Minibinder design against a Pyrobaculum PaREP1 domain-containing protein

Target sequence: MFLVLVKSDSRELVKRLGRMVDGLELLEGVFLVWAPRDKVAKAVDAVKRNVIRRWEEEGRGPMFEVAVVELGEAQYKEVRPLAKAVVEKMAEALLEEMERLHEKMRSGDRKVLGWYRDVAARYQRLVDISLALDIEPSIMGRLRDKWKEVSLEAGRLR

Starting binder, 66 residues: SALSELAARLIRFIIRYSPGPGESEEAKAEKLKAIMKSYGASEEELEEIERDFYREMEEYLEEERR

Modelled complex:
């Protein structure tokens, strides 16, 4: 497990690196990452090469500095309270989004398929994060129950 | 053990909260094994964890049919 620390004036590059390593952003530019070391190294190198190419082609470009710090079990335990706070907030926001989506579906709006797919992807992402980090959101039961309701309603609209 | 307790927690989590047909049971089992391997599970422990996963999954599905 790793902390990936990013200093950049390009928010786009920070977000790109976070996605490439499948990381959880704990703080701005600070990612908790459970991908293998070689995947993290390849992602960092890919973004660095992109930055170098921009400088070579335009004579200017973004600042981009990154540190990768390996976490042992003891170090992860120290970081875990921050990760748990982020996961809990993600779960709460997702439940609110599920509730809004469900209300829209019940009103008979059929133009919610893209929204439903986005929420499904976020639910799967939350499950994957929760497993990798061994963190169960306090409201996970409520999320599951609401997602069952949303999924049933989605089936009726098709 | 600590590893056995972790495996039991992750199995229950997957079964309870990883819904529906989005992933096969085999794909879920492989994710579980990958996580447990990263925590230091031996190949023998991974085989036992996989057996436990499929047993727990079968029990869950039988209860859902009621």
């Amino acid at each position: 497990m790793f902390l990936v620390l990013v200093k950049s004036d390009s928010r786009e590059l920070v977000k790109r690196l976070g996605r490439m390593v499948d990381g959880l952003e704990l703080l701005e530019g600070v990612f908790l990452v459970w991908a293998p070391r070689d995947k993290v190294a390849k992602a960092v190198d890919a973004v660095k090469r992109n930055v170098i190419r921009r400088w070579e082609e335009e004579g200017r470009g973004p600042m981009f500095e990154v540190a990768v710090v390996e976490l042992g079990e003891a170090q992860y335990k120290e970081v875990r309270p921050l990760a748990k706070a982020v996961v809990e907030k993600m779960a709460e926001a997702l439940l609110e989004e599920m509730e809004r989506l469900h209300e829209k579906m019940r009103s008979g709006d059929r133009k919610v398929l893209g929204w439903y797919r986005d929420v499904a992807a976020r639910y799967q992402r939350l499950v994957d994060i929760s497993l990798a980090l061994d963190i169960e959101p306090s409201i996970m039961g409520r999320l599951r129950d609401k997602w069952k309701e949303v999924s049933l309603e989605a089936g009726r609209l098709r | 053990s600590a590893l056995s307790e972790l495996a039991a927690r992750l199995i229950r989590f997957i079964i309870r909260y990883s819904p529906g047909p989005g992933e096969s049971e085999e794909a879920k089992a492989e994710k579980l094994k990958a996580i447990m391997k990263s925590y230091g599970a031996s190949e023998e422990e991974l085989e036992e964890i996989e057996r436990d996963f499929y047993r727990e999954m079968e029990e869950y599905l039988e209860e859902e049919r009621r």

The site was a mostly helical target surface, with hydrophobic Tyr123, Val127, Leu131, Ala132 and Met140 alongside charged Asp128, Asp134, Glu136 and Arg144. The binder covered it with helix 1, helix 2 and the loop between them. All structures and binding effects here were computed, not measured. Each round edited the baseline, the best binder up to that point.

1. L6K and R16D changed helix 1, where the binder's Leu6 rested against target Asp134 and its Arg16 grazed target Arg144. The variant was predicted to bind far more weakly. It had no reliable bound structure, and the two effects could not be separated.

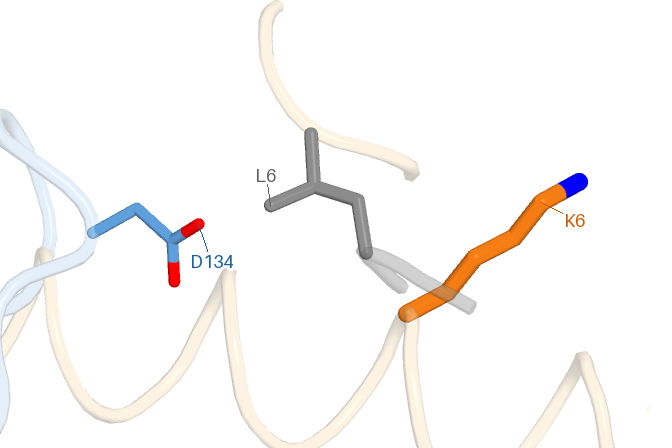
L6K near target Asp134, overlaid on the baseline pose, with the old side chain gray, the new orange and target residues blue. These views use one predicted model apiece and draw its polar contacts as dashes; the discussion ignores those that don't recur across predictions.

2. F13V shrank a helix 1 residue that lay against target Val127, Ser130, Leu131, Glu136 and Met140. Predicted binding became much weaker. Valine reached only Leu131, and binder Tyr17 stopped packing against Glu136, suggesting that the large ring both filled this patch and supported its neighbor.

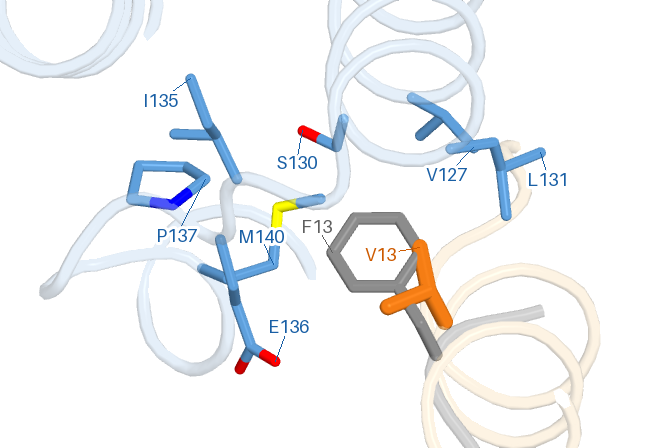
F13V among target Val127, Ser130, Leu131, Glu136 and Met140.

3. L6Y and F13M replaced the leucine beside target Asp134 and the ring spanning target Val127 to Met140. Together they were predicted to make the binder hold far more weakly. No dependable pose emerged; flexible methionine may have substituted poorly for a flat ring, or tyrosine may have fitted badly.

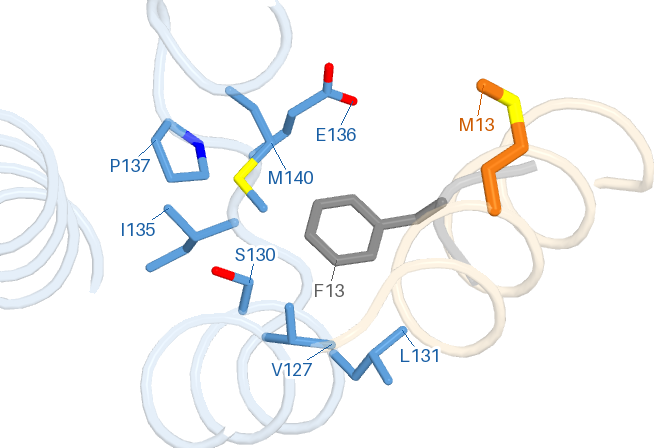
F13M overlaid on the baseline pose, near target Val127, Leu131 and Met140.

4. R9Y replaced the helix 1 arginine salt-bridged to target Asp134, while E23D shortened a loop residue that brushed target Gln124. This design was predicted to bind much more weakly. Its placement was uncertain, though losing the charge pair was a plausible cause.

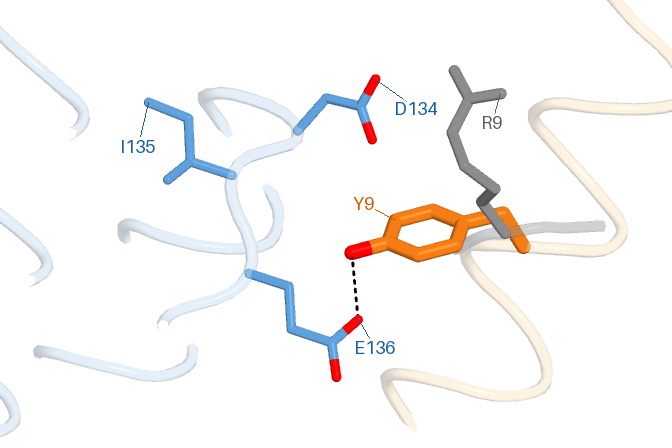
R9Y beside target Asp134, Ile135 and Glu136.

5. Y17K and P19F altered helix 1 and the following loop. Binder Tyr17 had hydrogen-bonded to target Glu136, made a backbone hydrogen bond with Tyr123, and packed against Glu136, Met140 and Arg144; binder Pro19 had leaned on Tyr123. The pair was predicted to bind far more weakly. No pose was trustworthy, but lysine probably could not reproduce tyrosine's combination of ring and hydroxyl.

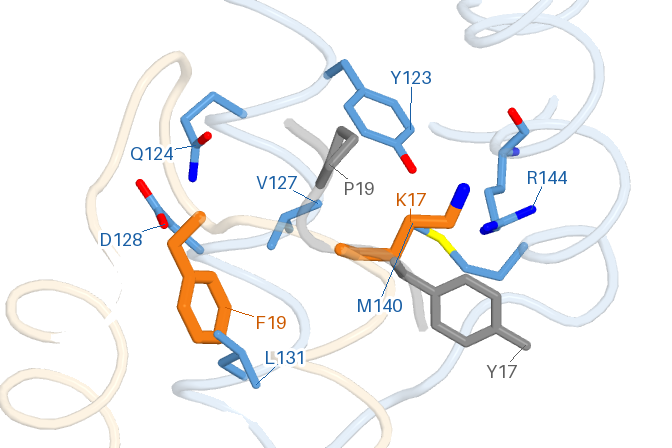
Y17K and P19F overlaid on the baseline pose, near target Tyr123, Met140 and Arg144.

6. Y17I and P19F replaced the same tyrosine by target Glu136 and proline by target Tyr123. Much weaker binding was again predicted, without a settled pose. Hydrophobicity at position 17 may have been insufficient, although the shared P19F could have harmed both rounds.

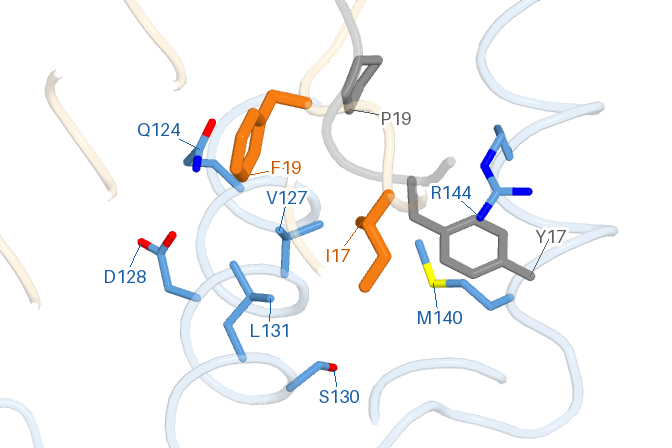
Y17I and P19F with target Val127, Met140 and Arg144.

7. I14N made a helix 1 contact with target Leu131 polar, and S18V changed a loop serine that skimmed target Gln124 and Val127. The result was predicted to bind far more weakly. It could not be placed reliably; asparagine plausibly suited the greasy Leu131 poorly, but neither edit was tested alone.

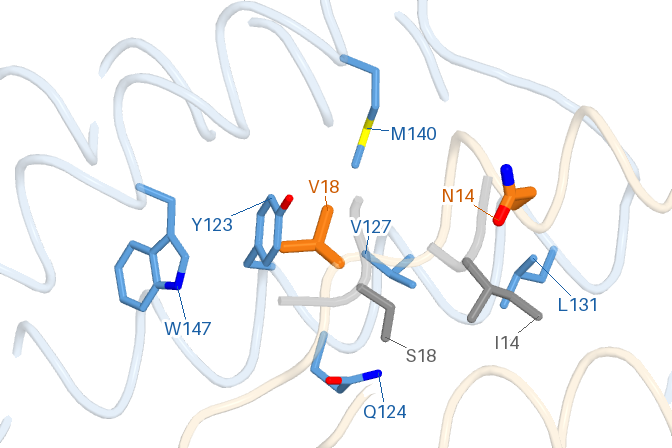
S18V and I14N overlaid on the baseline pose, near target Gln124, Val127 and Leu131.

8. F13V and Y17I exchanged both binder rings touching target Glu136 and Met140 for branched aliphatic side chains. Predicted affinity fell steeply. No convincing complex emerged, and round 2 suggested that F13V could suffice for such a loss.

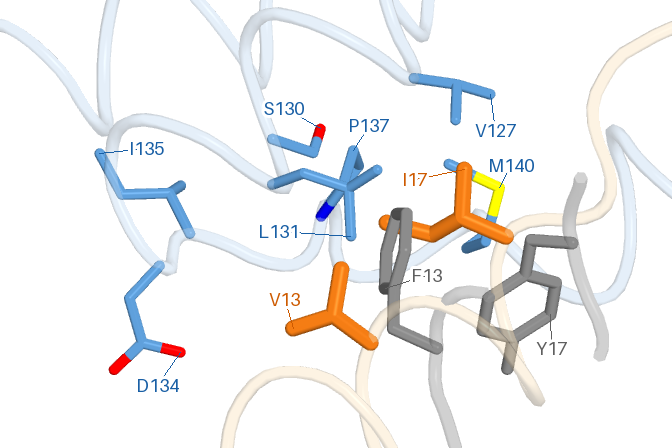
Y17I and F13V with target Val127, Leu131 and Met140.

9. P19V alone replaced the loop proline resting on target Tyr123. The variant was predicted to bind more tightly and became the baseline. Val19 lay against target Lys148 instead, perhaps because removing proline's backbone constraint let the loop settle differently.

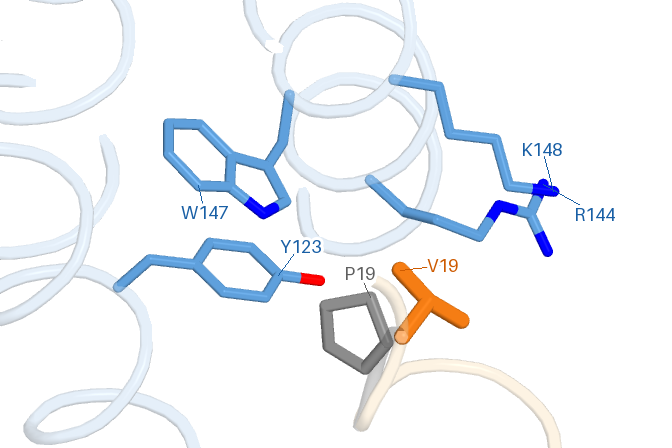
P19V with target Tyr123, Arg144, Trp147 and Lys148.

10. L6A and R9P changed the leucine packed against target Asp134 and the arginine paired with its charge. This binder was predicted to bind much more weakly. Its pose was unresolved; besides removing those side chains, the edits put a proline inside helix 1, probably distorting it.

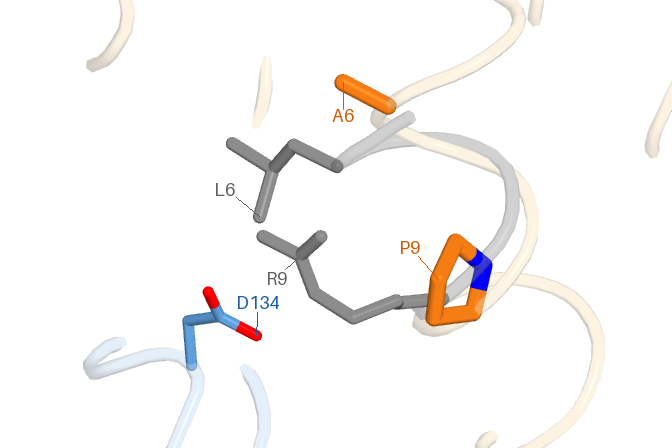
L6A and R9P overlaid on the baseline pose, beside target Asp134.

11. F13H changed the ring over target Val127 and Met140, while K31R replaced the helix 2 lysine that touched and salt-bridged target Asp128. Binding was computed to be far weaker, with no reliable pose. Since arginine preserved the charge, the smaller, more polar histidine was the likelier, though unproven, cause.

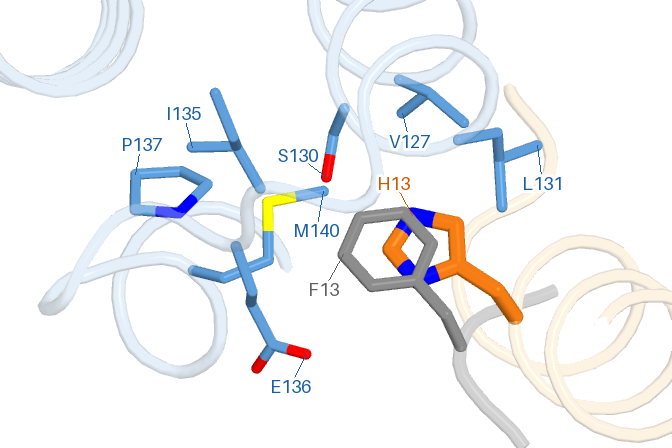
F13H among target Val127, Leu131, Glu136 and Met140.

12. L6Q put a polar amide in place of the leucine against target Asp134. On this edit alone, the design was predicted to bind far more weakly. No dependable structure explained why so modest a contact mattered; leucine may also have stabilized the binder's fold.

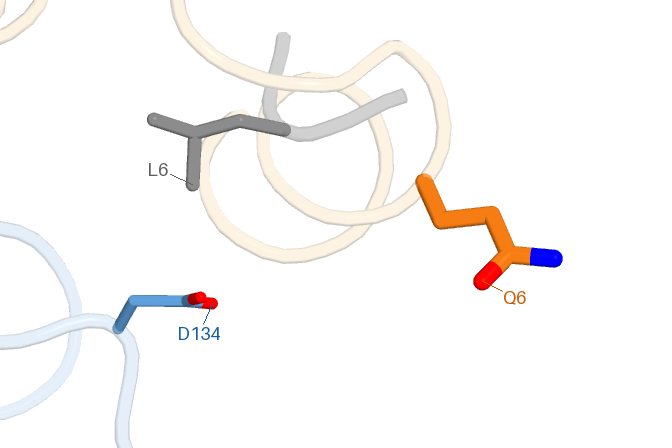
L6Q overlaid on the baseline pose, beside target Asp134.

13. L6A trimmed that same neighbor of target Asp134, and R16K kept a positive charge at the glancing contact with target Arg144. The prediction was for much weaker binding. The pose remained uncertain, but the result fitted a need for leucine, since every replacement of Leu6 had accompanied a large loss.

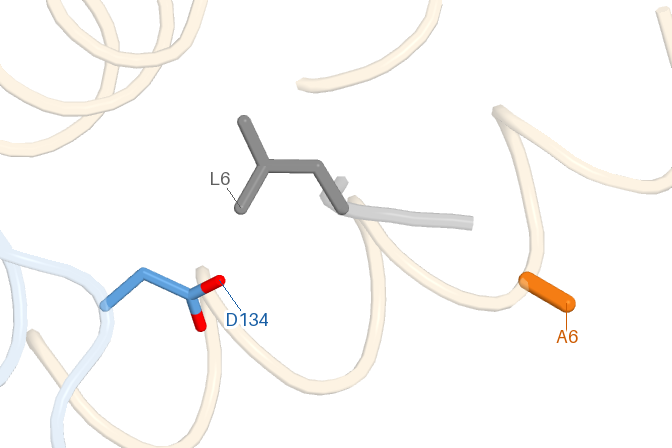
L6A overlaid on the baseline pose, near target Asp134.

14. I35V and S38N edited helix 2, where Ile35 touched target Leu131 and Ala132 and Ser38 had no consistent partner. The pair was predicted to bind more tightly, and both edits joined the baseline. Val35 kept those contacts, Asn38 hydrogen-bonded to the backbone of target Trp34, and binder Leu10 reached target Asp134. Asparagine's longer reach may have helped, although it was not isolated and binder Arg16 also came near the like-charged target Arg144.

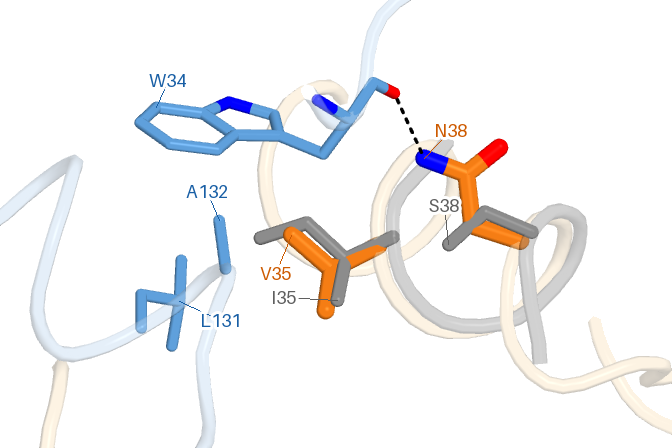
I35V and S38N with target Trp34, Leu131 and Ala132.

15. P21L replaced a loop proline that scarcely met target Tyr116, and L61K changed a helix 3 residue with no lasting target contact. Tighter binding was predicted, so both were carried forward. Leu21 nestled against target Ala120, Tyr123, Gln124 and Trp147, and binder Val19 and Gly20 gained backbone hydrogen bonds to Trp147. Binder Arg16 and Glu23 no longer sat close to like charges, while Lys31 lost its packing against target Asp128 but kept the salt bridge. Lys61 made no steady contact, so the loop's added hydrophobic packing was the likelier explanation, though untested alone.

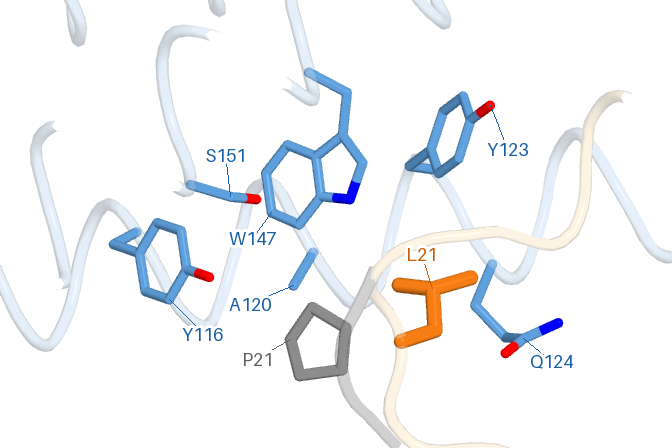
P21L with target Tyr116, Ala120, Tyr123, Gln124 and Trp147.

16. K31L and N38R replaced the helix 2 residues that salt-bridged target Asp128 and hydrogen-bonded to target Trp34. The variant was predicted to bind far more weakly. Leu31 touched target Asp128 and Leu131, while Arg38 met target Met1 and bonded to the Ala132 backbone. Binder Tyr39 lost its own bond to Ala132, and the loop's bonds to target Trp147 disappeared. The new contacts apparently could not repay the lost polar ones.

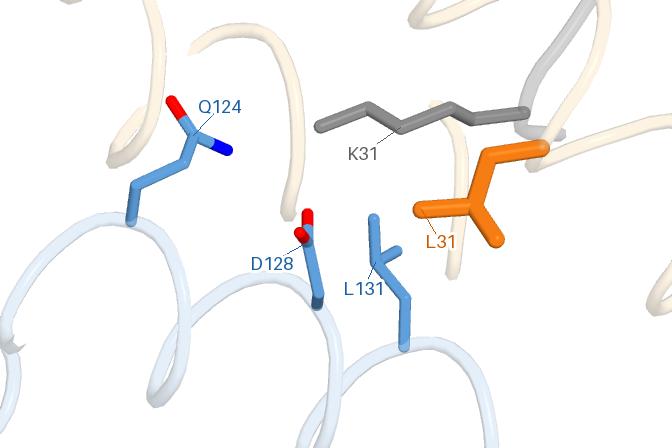
K31L with target Gln124, Asp128 and Leu131.

17. Y39W enlarged the helix 2 tyrosine that hydrogen-bonded to the backbone of target Ala132. Predicted binding was essentially unchanged, and the baseline stayed. Trp39 lay against target Glu73 and Tyr76, possibly trading the bond for packing of similar worth.

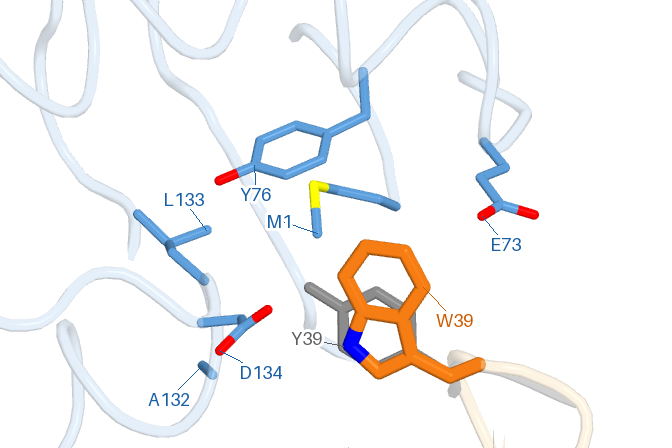
Y39W with target Glu73, Tyr76 and Ala132.

18. L3I and I14L swapped isomers in helix 1, where Leu3 had no stable target contact and Ile14 touched target Leu131. The design was predicted to bind about as tightly as the baseline, and neither edit was kept. Ile3 stayed unengaged and Leu14 still met Leu131, suggesting that either isomer suited that surface. Binder Lys31 regained packing against target Asp128, but binder Glu23 approached that like charge and Val19 lost its bond to target Trp147.

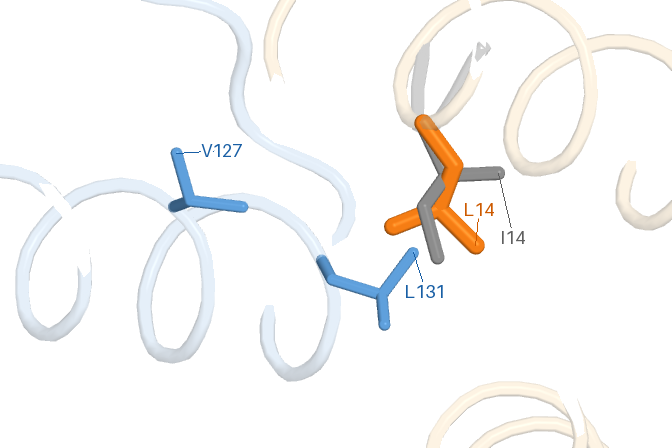
I14L beside target Val127 and Leu131.

The best design came from round 15 and carried P19V, P21L, I35V, S38N and L61K. It had a confidently modelled interface and was predicted to bind far more tightly than the starting binder.

Final sequence: SALSELAARLIRFIIRYSVGLGESEEAKAEKLKAVMKNYGASEEELEEIERDFYREMEEYKEEERR

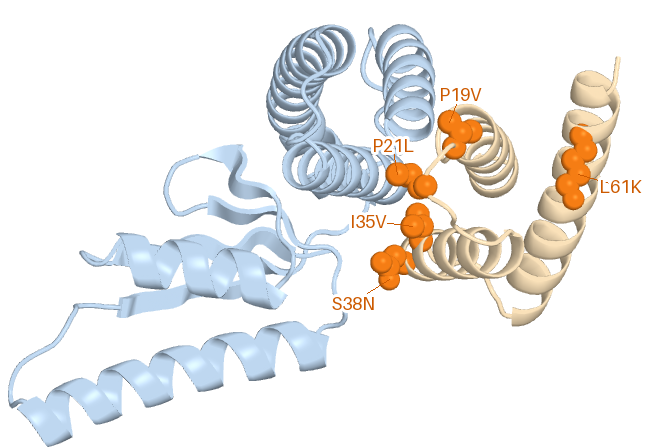
The final complex, with the target pale blue, the binder pale orange and side chains differing from the start as orange spheres.

The predictions favored a binder whose helix 1 kept Leu6 beside target Asp134, a large Phe13 ring over Val127 and Met140, and aliphatic residues at positions 10 and 14 against Leu131. Single edits supported Leu6 and Phe13. Evidence for the binder's Tyr17, and for positive Arg9 and Lys31 opposite target Asp134 and Asp128, came only from paired edits.

In the binder's loop, they favored valine over proline at 19 and, within a paired edit, a leucine at 21 reaching target Tyr123 and Trp147. On helix 2, they favored a small hydrophobic Val35 together with a hydrogen-bonding Asn38, while position 39 accepted tyrosine or tryptophan. They argued against shrinking the helix 1 rings, making its hydrophobic contacts polar, inserting proline into it, or giving up either salt bridge.